Researcher: The target is a superoxide dismutase from a Marinimicrobia bacterium: MKKIIPIFLFTFTLNYLFAHCQVPCGIYDDAARIVTIHEDIQTIRKSITKINELSDGETSAQSMNQLVRWVNTKEEHAQHIQDIILNYFLAQRIKPKEKGETEFENYVSLTTTCQKIIFHAMKSKQNTDLTQIDLLKRQINMLTDIYFDDHGKQYLKDLMNR

The starting design is a 73-residue minibinder: GEEEYDAALEEVLRSDPQATEEDKARHRAMHAEFGDEDRRFFAMFYQAAVAQGLPLLSETFFTVVGRRARRRQ

Here is the predicted structure of the unmutated complex.
Amino acid sequence: MKKIIPIFLFTFTLNYLFAHCQVPCGIYDDAARIVTIHEDIQTIRKSITKINELSDGETSAQSMNQLVRWVNTKEEHAQHIQDIILNYFLAQRIKPKEKGETEFENYVSLTTTCQKIIFHAMKSKQNTDLTQIDLLKRQINMLTDIYFDDHGKQYLKDLMNR
Amino acid sequence: GEEEYDAALEEVLRSDPQATEEDKARHRAMHAEFGDEDRRFFAMFYQAAVAQGLPLLSETFFTVVGRRARRRQ
Repeated sequence: MKKIIPIFLFTFTLNYLFAHCQVPCGIYDDAARIVTIHEDIQTIRKSITKINELSDGETSAQSMNQLVRWVNTKEEHAQHIQDIILNYFLAQRIKPKEKGETEFENYVSLTTTCQKIIFHAMKSKQNTDLTQIDLLKRQINMLTDIYFDDHGKQYLKDLMNR
Repeated sequence: GEEEYDAALEEVLRSDPQATEEDKARHRAMHAEFGDEDRRFFAMFYQAAVAQGLPLLSETFFTVVGRRARRRQ
């Protein structure tokens, strides 16, 4: 057996075990996802500012290359928000409830809020309107209010203020 | 030049399957008001977008071009 093969297999095994061990961390993983979404929002805001500056400034090959890069950045980070909402919160954390169950109205509020986040992220991909970013942030805050208990809200608040 | 601009505009208009004929007419009317600087901006932005693989149907692309044109009015 070649020496390179054992090193590759060992590295792959460590990555798998590390990812597997992090699955039980519920509220911390939830909060980390919200922090990431807020970072994406800040990047989208910066991208819009740069797009507006470059589109109003000189027209050169370099400025047009930078303009396209900021457009791609904005659209990629808006897509990343949609991916987090779809693949983490909707797919893994928000459990379906039936009408008549105790938590049915909370489930409806969570899923409705998630749909609005996806909608405003789509609008942020489509335009350079800072109003859409403000609406997106409002829906993220609403998701936080519905999803986290008081301990989780405080933890998230402390994490975002550091 | 002008031939590159005309080709870019027609490709952009042809490539949006969601655009109505009214949408295309509105874009052509806006482009008819472009001076040389706006035409150069559109052509160079289009070429940079193609080179970096930004879809020609990106709504941000149309928003940026439209915003610039409205500022001159």

How does it sit?

Modeller: All structures and outcomes here are computed predictions, not measurements. Binder helix 3 lays Phe41, Phe45 and Ala48 across a hydrophobic patch formed by target Met64, Leu67 and Val68. The following loop reaches target Val71. On binder helix 4, Thr60 meets target Gln126, while Arg67 and Arg71 form salt bridges with target Asp56.

Researcher: What does the first step, R40D/E59Q/T60L/R68H, do to the binder?

Modeller: Predicted affinity increases, and the edits are kept. Leu60 gives up threonine's hydrogen bonds to target Lys74, Glu75 and Lys125, but packs against target Val71, Gln126 and Asn127 and retains the backbone bond to Gln126. Asp40 largely lets go of target Thr59, while His68 preserves a bond to the backbone of target Ser55. Leucine's broader packing may help, though no edit is isolated.

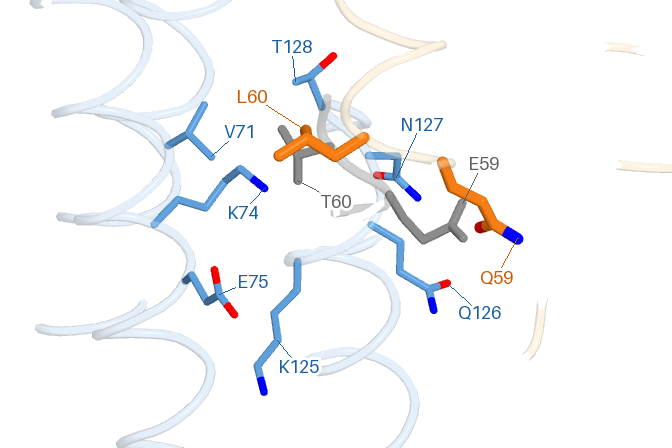
T60L and E59Q near target Val71, Lys74, Glu75 and Gln126, with old side chains gray, new ones orange and target residues blue. Here and below, any dashes link polar atoms that lie close in one sampled model; the description keeps to bonds found in a majority of the models.

Researcher: Building on that, what about L57Y/H68F?

Modeller: The modelled interaction gets weaker, so both are dropped. Binder loop position 57 shifts from target Lys125 to Glu75. Phe68, whose ring has no hydrogen-bond donor, loses histidine's bond to target Ser55, and binder Gln59 leaves target Gln126. Either edit could be responsible.

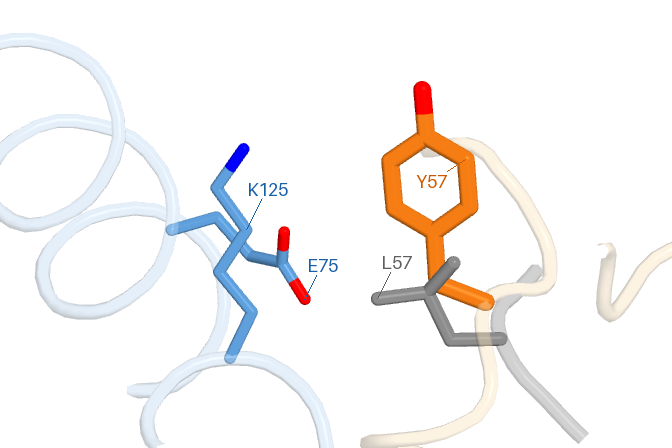
L57Y beside target Glu75 and Lys125.

Researcher: And F41R/A48G/Q52V/R71M?

Modeller: Predicted affinity decreases sharply, and the binder has no reliable placement. Previously, its Phe41 and Ala48 covered target Met64, Gln52 bonded to the backbone of target Asn65, and Arg71 touched target Asp56. A charge on the hydrophobic patch and a flexible glycine within helix 3 are plausible liabilities.

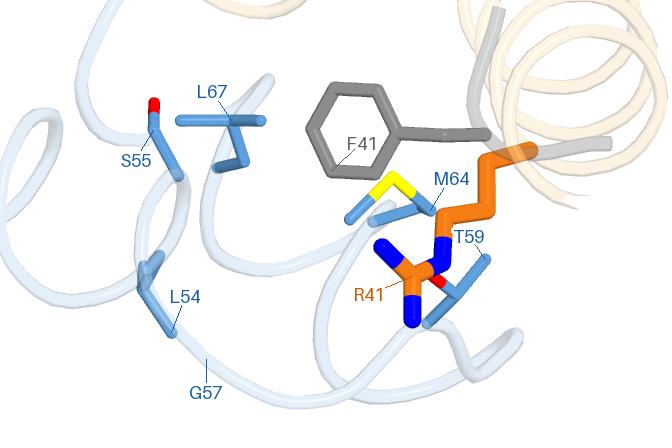
F41R laid onto the earlier design's pose, near target Ser55, Thr59 and Met64.

Researcher: How does L54A/Q59K fare?

Modeller: The modelled interaction gets much weaker, leaving the pose uncertain. Binder Leu54 lay against target Val68, Val71 and Asn72, and alanine would cover less of that surface. Lys59 adds a charge where glutamine touched target Gln126. Their effects cannot be separated.

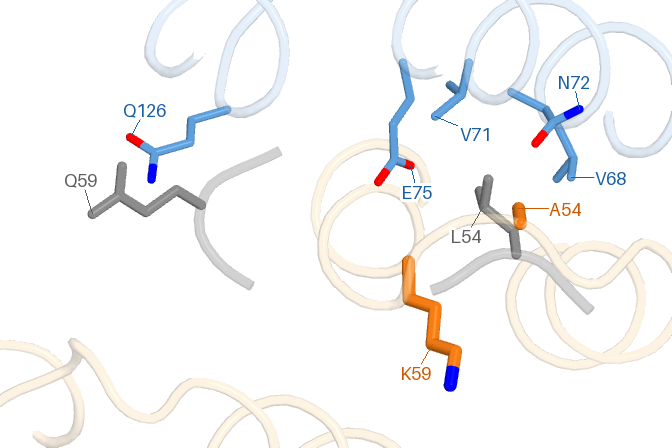
L54A and Q59K on the earlier design's pose, with target Val68, Val71, Asn72 and Gln126.

Researcher: What comes of L54V/L57S/R71A?

Modeller: Predicted affinity increases, making this the best design so far. Val54 holds target Val68 and Asn72 but releases Val71, which binder Leu56 now covers. Ser57 leaves target Lys125, and Ala71 still touches target Asp56. Binder Ala49 also reaches target Val68, and binder Gln18 bonds to target Gln126, although Gln59 loses its contact there. Smaller loop residues may let their neighbours settle closer.

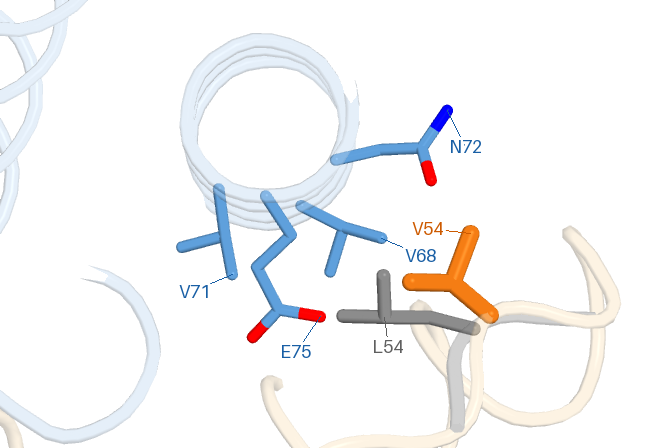
L54V beside target Val68, Val71 and Asn72.

Researcher: What about Q18R/F41D/F45L?

Modeller: There is a large decrease in predicted affinity, with no dependable pose. The edits replace the glutamine bonded to target Gln126 and both rings covering target Met64, Leu67 and Val68. Burying aspartate is generally costly, so F41D is a reasonable suspect.

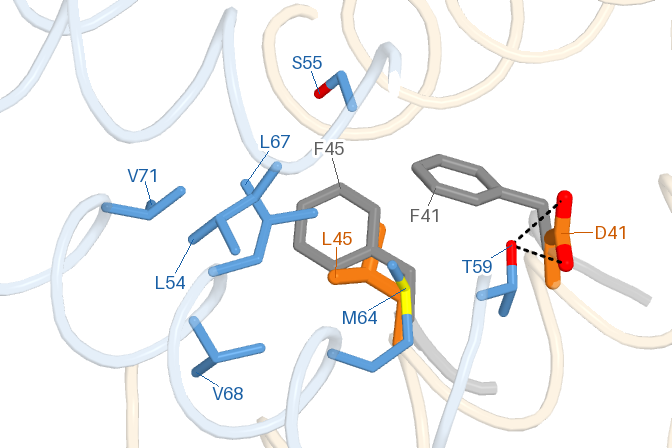
F41D and F45L with target Met64, Leu67 and Val68.

Researcher: And F41L/A48G/A71I?

Modeller: The modelled interaction gets far weaker, and the new contacts are uncertain. Binder Phe41 and Ala48 both met target Met64, so shrinking them may leave it poorly covered. Ile71 also adds bulk where alanine touched target Asp56.

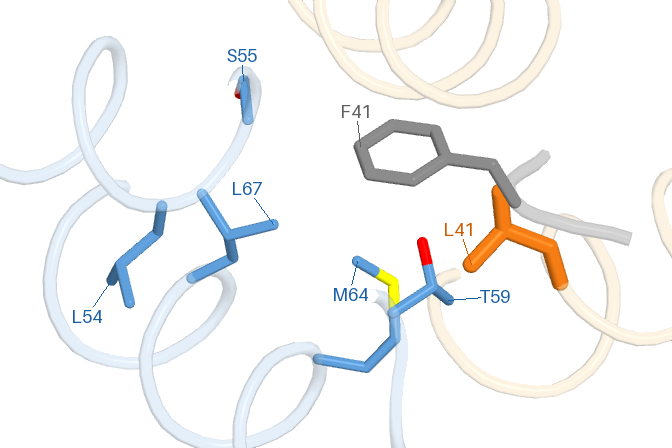
F41L near target Ser55, Thr59 and Met64.

Researcher: What happens with D40N/A48I/Q52Y/R67H?

Modeller: Predicted affinity decreases greatly. Ile48 extends from target Met64 to Asn65 and Val68, Tyr52 reaches target Arg69, and Asn40 remains peripheral. However, His67 makes a hydrogen bond to target Asp56 where arginine made a salt bridge, and binder Leu56 leaves target Val71. Those losses may outweigh the added packing.

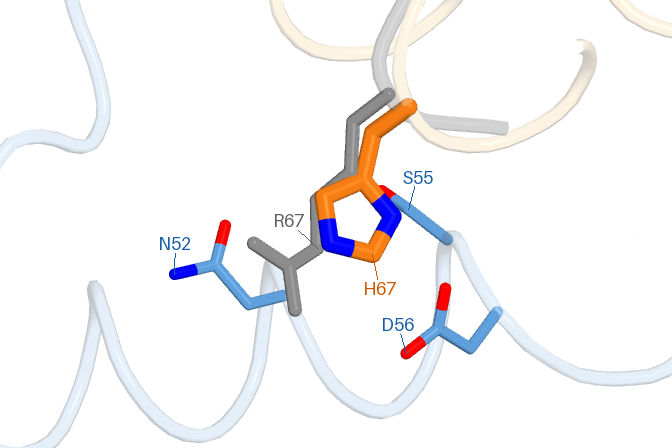
R67H beside target Asn52, Ser55 and Asp56.

Researcher: How does D38N/L56M turn out?

Modeller: The modelled interaction gets stronger, and both edits carry forward. Met56 rests against target Val71 as leucine did, and binder position 38, in helix 3, has no lasting target contact either way. The contacts do not explain the gain.

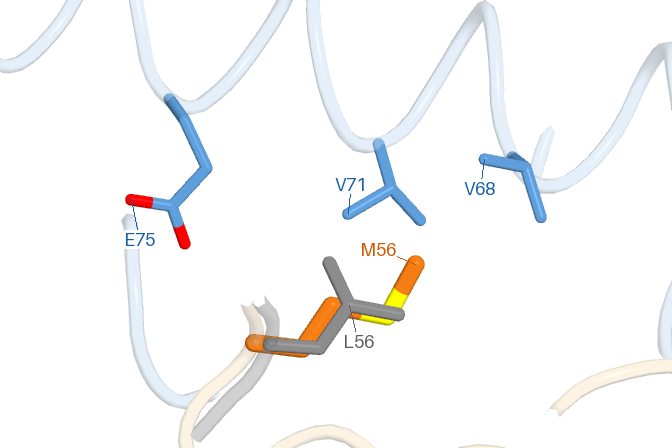
L56M with target Val68, Val71 and Glu75.

Researcher: From there, F41L/A48W/V54S/R67S?

Modeller: Predicted affinity decreases steeply, and no trustworthy pose emerges. Leu41 removes the ring against target Met64, Ser54 puts a polar group where valine met target Val68, and Ser67 cannot form the salt bridge to target Asp56. With so much altered, the bulky Trp48 cannot be singled out.

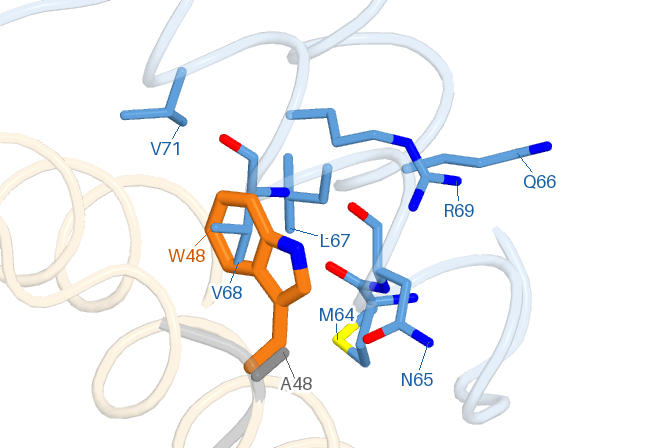
A48W laid onto the earlier design's pose, near target Met64, Asn65 and Val68.

Researcher: What does F45L/Q52N/Q59E do?

Modeller: It makes the modelled interaction much weaker, with the placement unresolved. Binder Phe45 covered target Leu67 and Val68, and Gln52 reached the backbone of target Asn65. Both replacements are shorter and may fail to span those gaps. Glu59 adds charge where glutamine only grazed target Gln126.

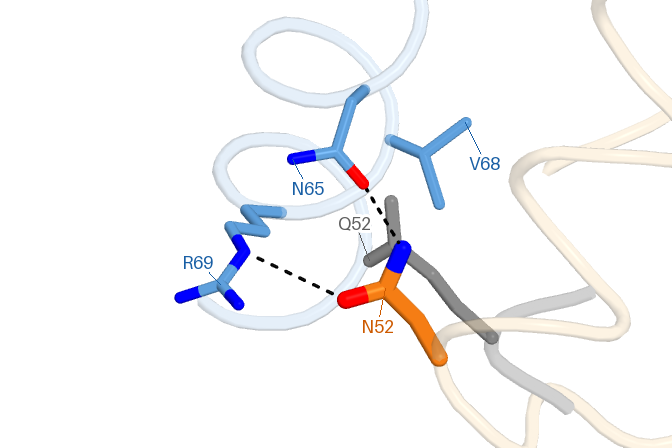
Q52N beside target Asn65, Val68 and Arg69.

Researcher: And D40R/F45L/V54L/M56L?

Modeller: Predicted affinity decreases. Arg40 regains its bond to the backbone of target Thr59, and both loop leucines keep their predecessors' partners. But Leu45 touches target Met64 and Leu67 instead of Leu67 and Val68. Binder Ala48 also leaves target Val68, and binder Gln18 loses its hydrogen bond. Thinner coverage of that valine may contribute.

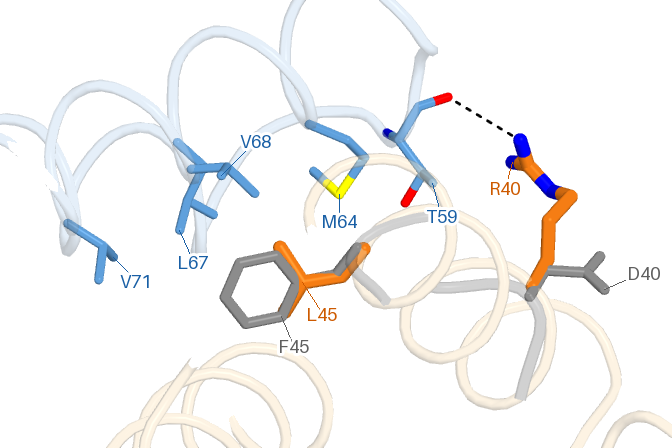
F45L and D40R with target Thr59, Met64, Leu67 and Val68.

Researcher: What about V54L/M56L/S57N/H68R?

Modeller: The modelled interaction gets weaker. Leu54 picks up target Val71 while Leu56 loses it, Asn57 only skims the surface, and Arg68 keeps the bond to target Ser55. Binder Gln18 and Glu37 lose their bonds to target Gln126 and Thr59, respectively, and binder Ala49 leaves target Val68. The edits may therefore disturb the fit beyond their own sites.

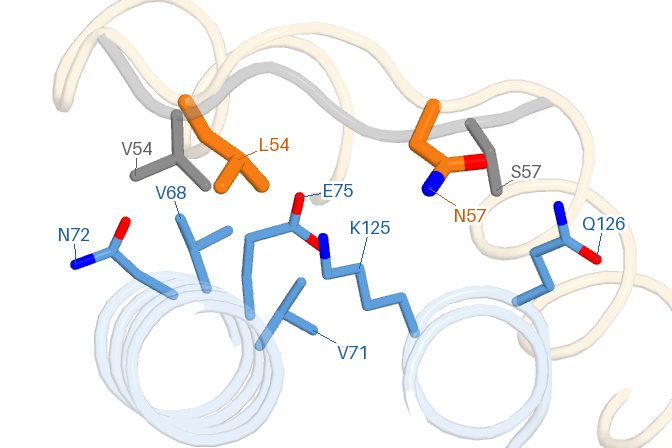
V54L and S57N near target Val68, Val71, Glu75 and Lys125.

Researcher: How does A49V/L60R/R72T fare?

Modeller: Predicted affinity decreases sharply, without a credible pose. Binder Leu60 nestled against target Val71, Gln126 and Asn127, a site that may suit a charged arginine poorly. Val49 could also crowd target Val68, which alanine already touched. Binder Arg72 had only glancing contacts to lose.

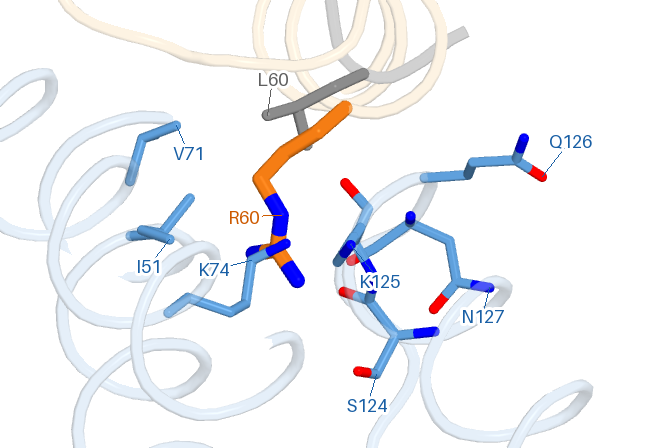
L60R on the earlier design's pose, among target Val71, Lys74, Gln126 and Asn127.

Researcher: And F41Y/Q52F/M56A?

Modeller: The modelled interaction gets far weaker, and the binder cannot be placed reliably. Tyr41 adds a hydroxyl to the ring that met target Thr59 and Met64. Phe52 lacks the amide that bonded to target Asn65, and Ala56 has little of methionine's reach toward target Val71. Any of these could matter.

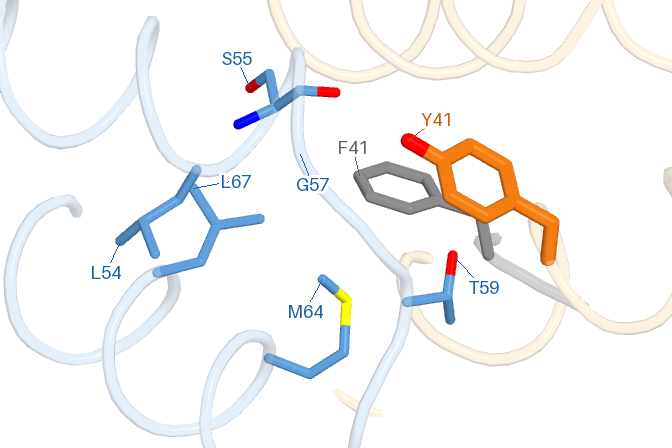
F41Y laid onto the earlier design's pose, near target Thr59, Met64 and Leu67.

Researcher: What follows from E37P/F41Y/M44Q/A49P?

Modeller: A large decrease in predicted affinity, again with no settled pose. Pro37 removes the side chain bonded to target Thr59, and Gln44 is more polar than the methionine against target Ser60 and Ala61. Proline lacks a backbone NH, so Pro49 may distort helix 3 opposite target Val68. Tyr41's share is unknown.

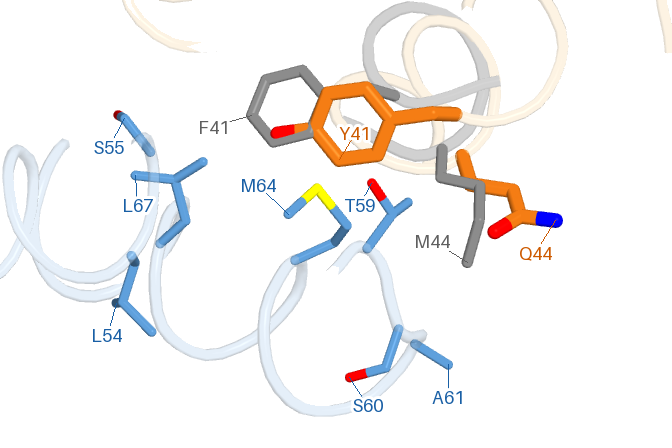
F41Y and M44Q on the earlier design's pose, with target Thr59, Ser60, Ala61 and Met64.

Researcher: What does A48Q/R67T do?

Modeller: Predicted affinity decreases. Gln48 keeps alanine's contacts and adds a hydrogen bond to target Asn65. Thr67 retains only target Ser55, giving up Asn52 and the Asp56 salt bridge, and binder Gln18 loses its bond to target Gln126. As with R67H, the missing charge pair is a likely cost.

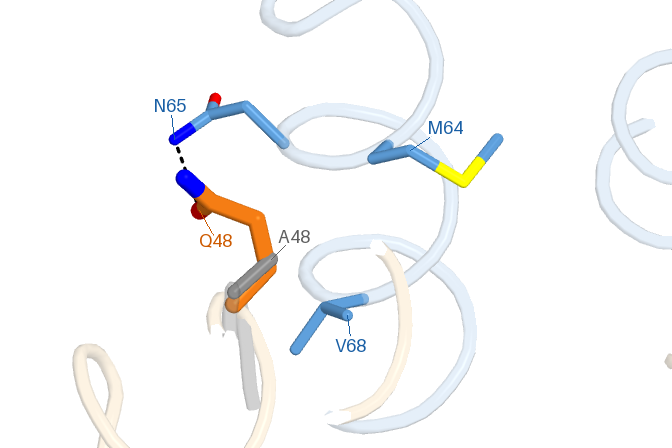
A48Q beside target Met64, Asn65 and Val68.

Researcher: And D40S/A48F/Q52Y/M56I?

Modeller: The modelled interaction is essentially unchanged, so the best design so far stays. Phe48 adds target Ala61 and Asn65 to alanine's contacts, and Tyr52 bonds to target Asn65. Ile56 still covers target Val71, Ser40 stays marginal, and binder Ala49 leaves target Val68. Large residues can apparently fit at 48 and 52, which casts further suspicion on R67H in the earlier step containing Q52Y.

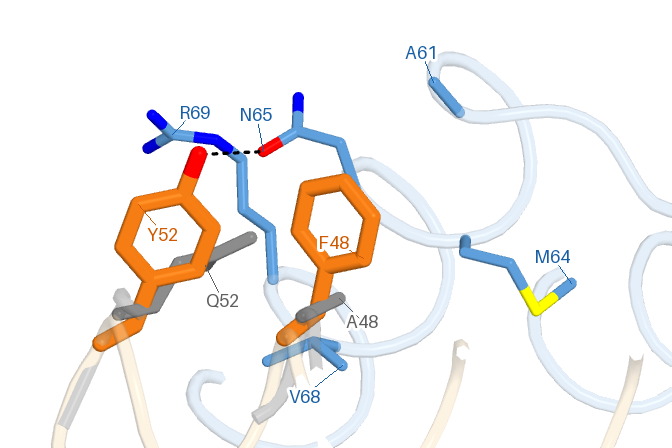
A48F and Q52Y with target Ala61, Met64, Asn65 and Val68.

Researcher: Which design is best overall?

Modeller: The one carrying D38N/R40D/L54V/L56M/L57S/E59Q/T60L/R68H/R71A. Its modelled interaction is far stronger than the starting design's, and its interface is predicted with confidence.

Its sequence is: GEEEYDAALEEVLRSDPQATEEDKARHRAMHAEFGDENRDFFAMFYQAAVAQGVPMSSQLFFTVVGRHARARQ

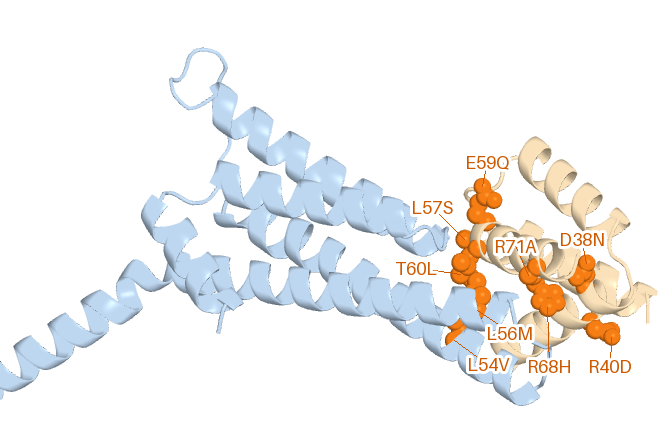
The final complex, with the target pale blue, the binder pale orange and side chains that differ from the start as orange spheres.

Researcher: What does this target want from a binder?

Modeller: The predictions favor hydrophobic cover over target Met64, Leu67, Val68 and Val71, bordered by polar contacts. Because the edits came in groups, individual preferences are inferences.

On binder helix 3, they favor Phe41 and Phe45, since every step replacing either lowered predicted affinity. Position 48 can hold alanine or something as large as phenylalanine, and position 52 seems to need a long side chain that can hydrogen-bond to target Asn65. In the binder's loop, compact Val54 with Met56 covers target Val68 and Val71.

On helix 4, the predictions favor Leu60 between target Val71 and Gln126, Arg67 paired with target Asp56, and a donor such as His68 for the backbone of target Ser55. They argue against charges at binder positions 41 and 60, glycine or proline within helix 3, and giving up the Arg67 salt bridge for extra packing elsewhere.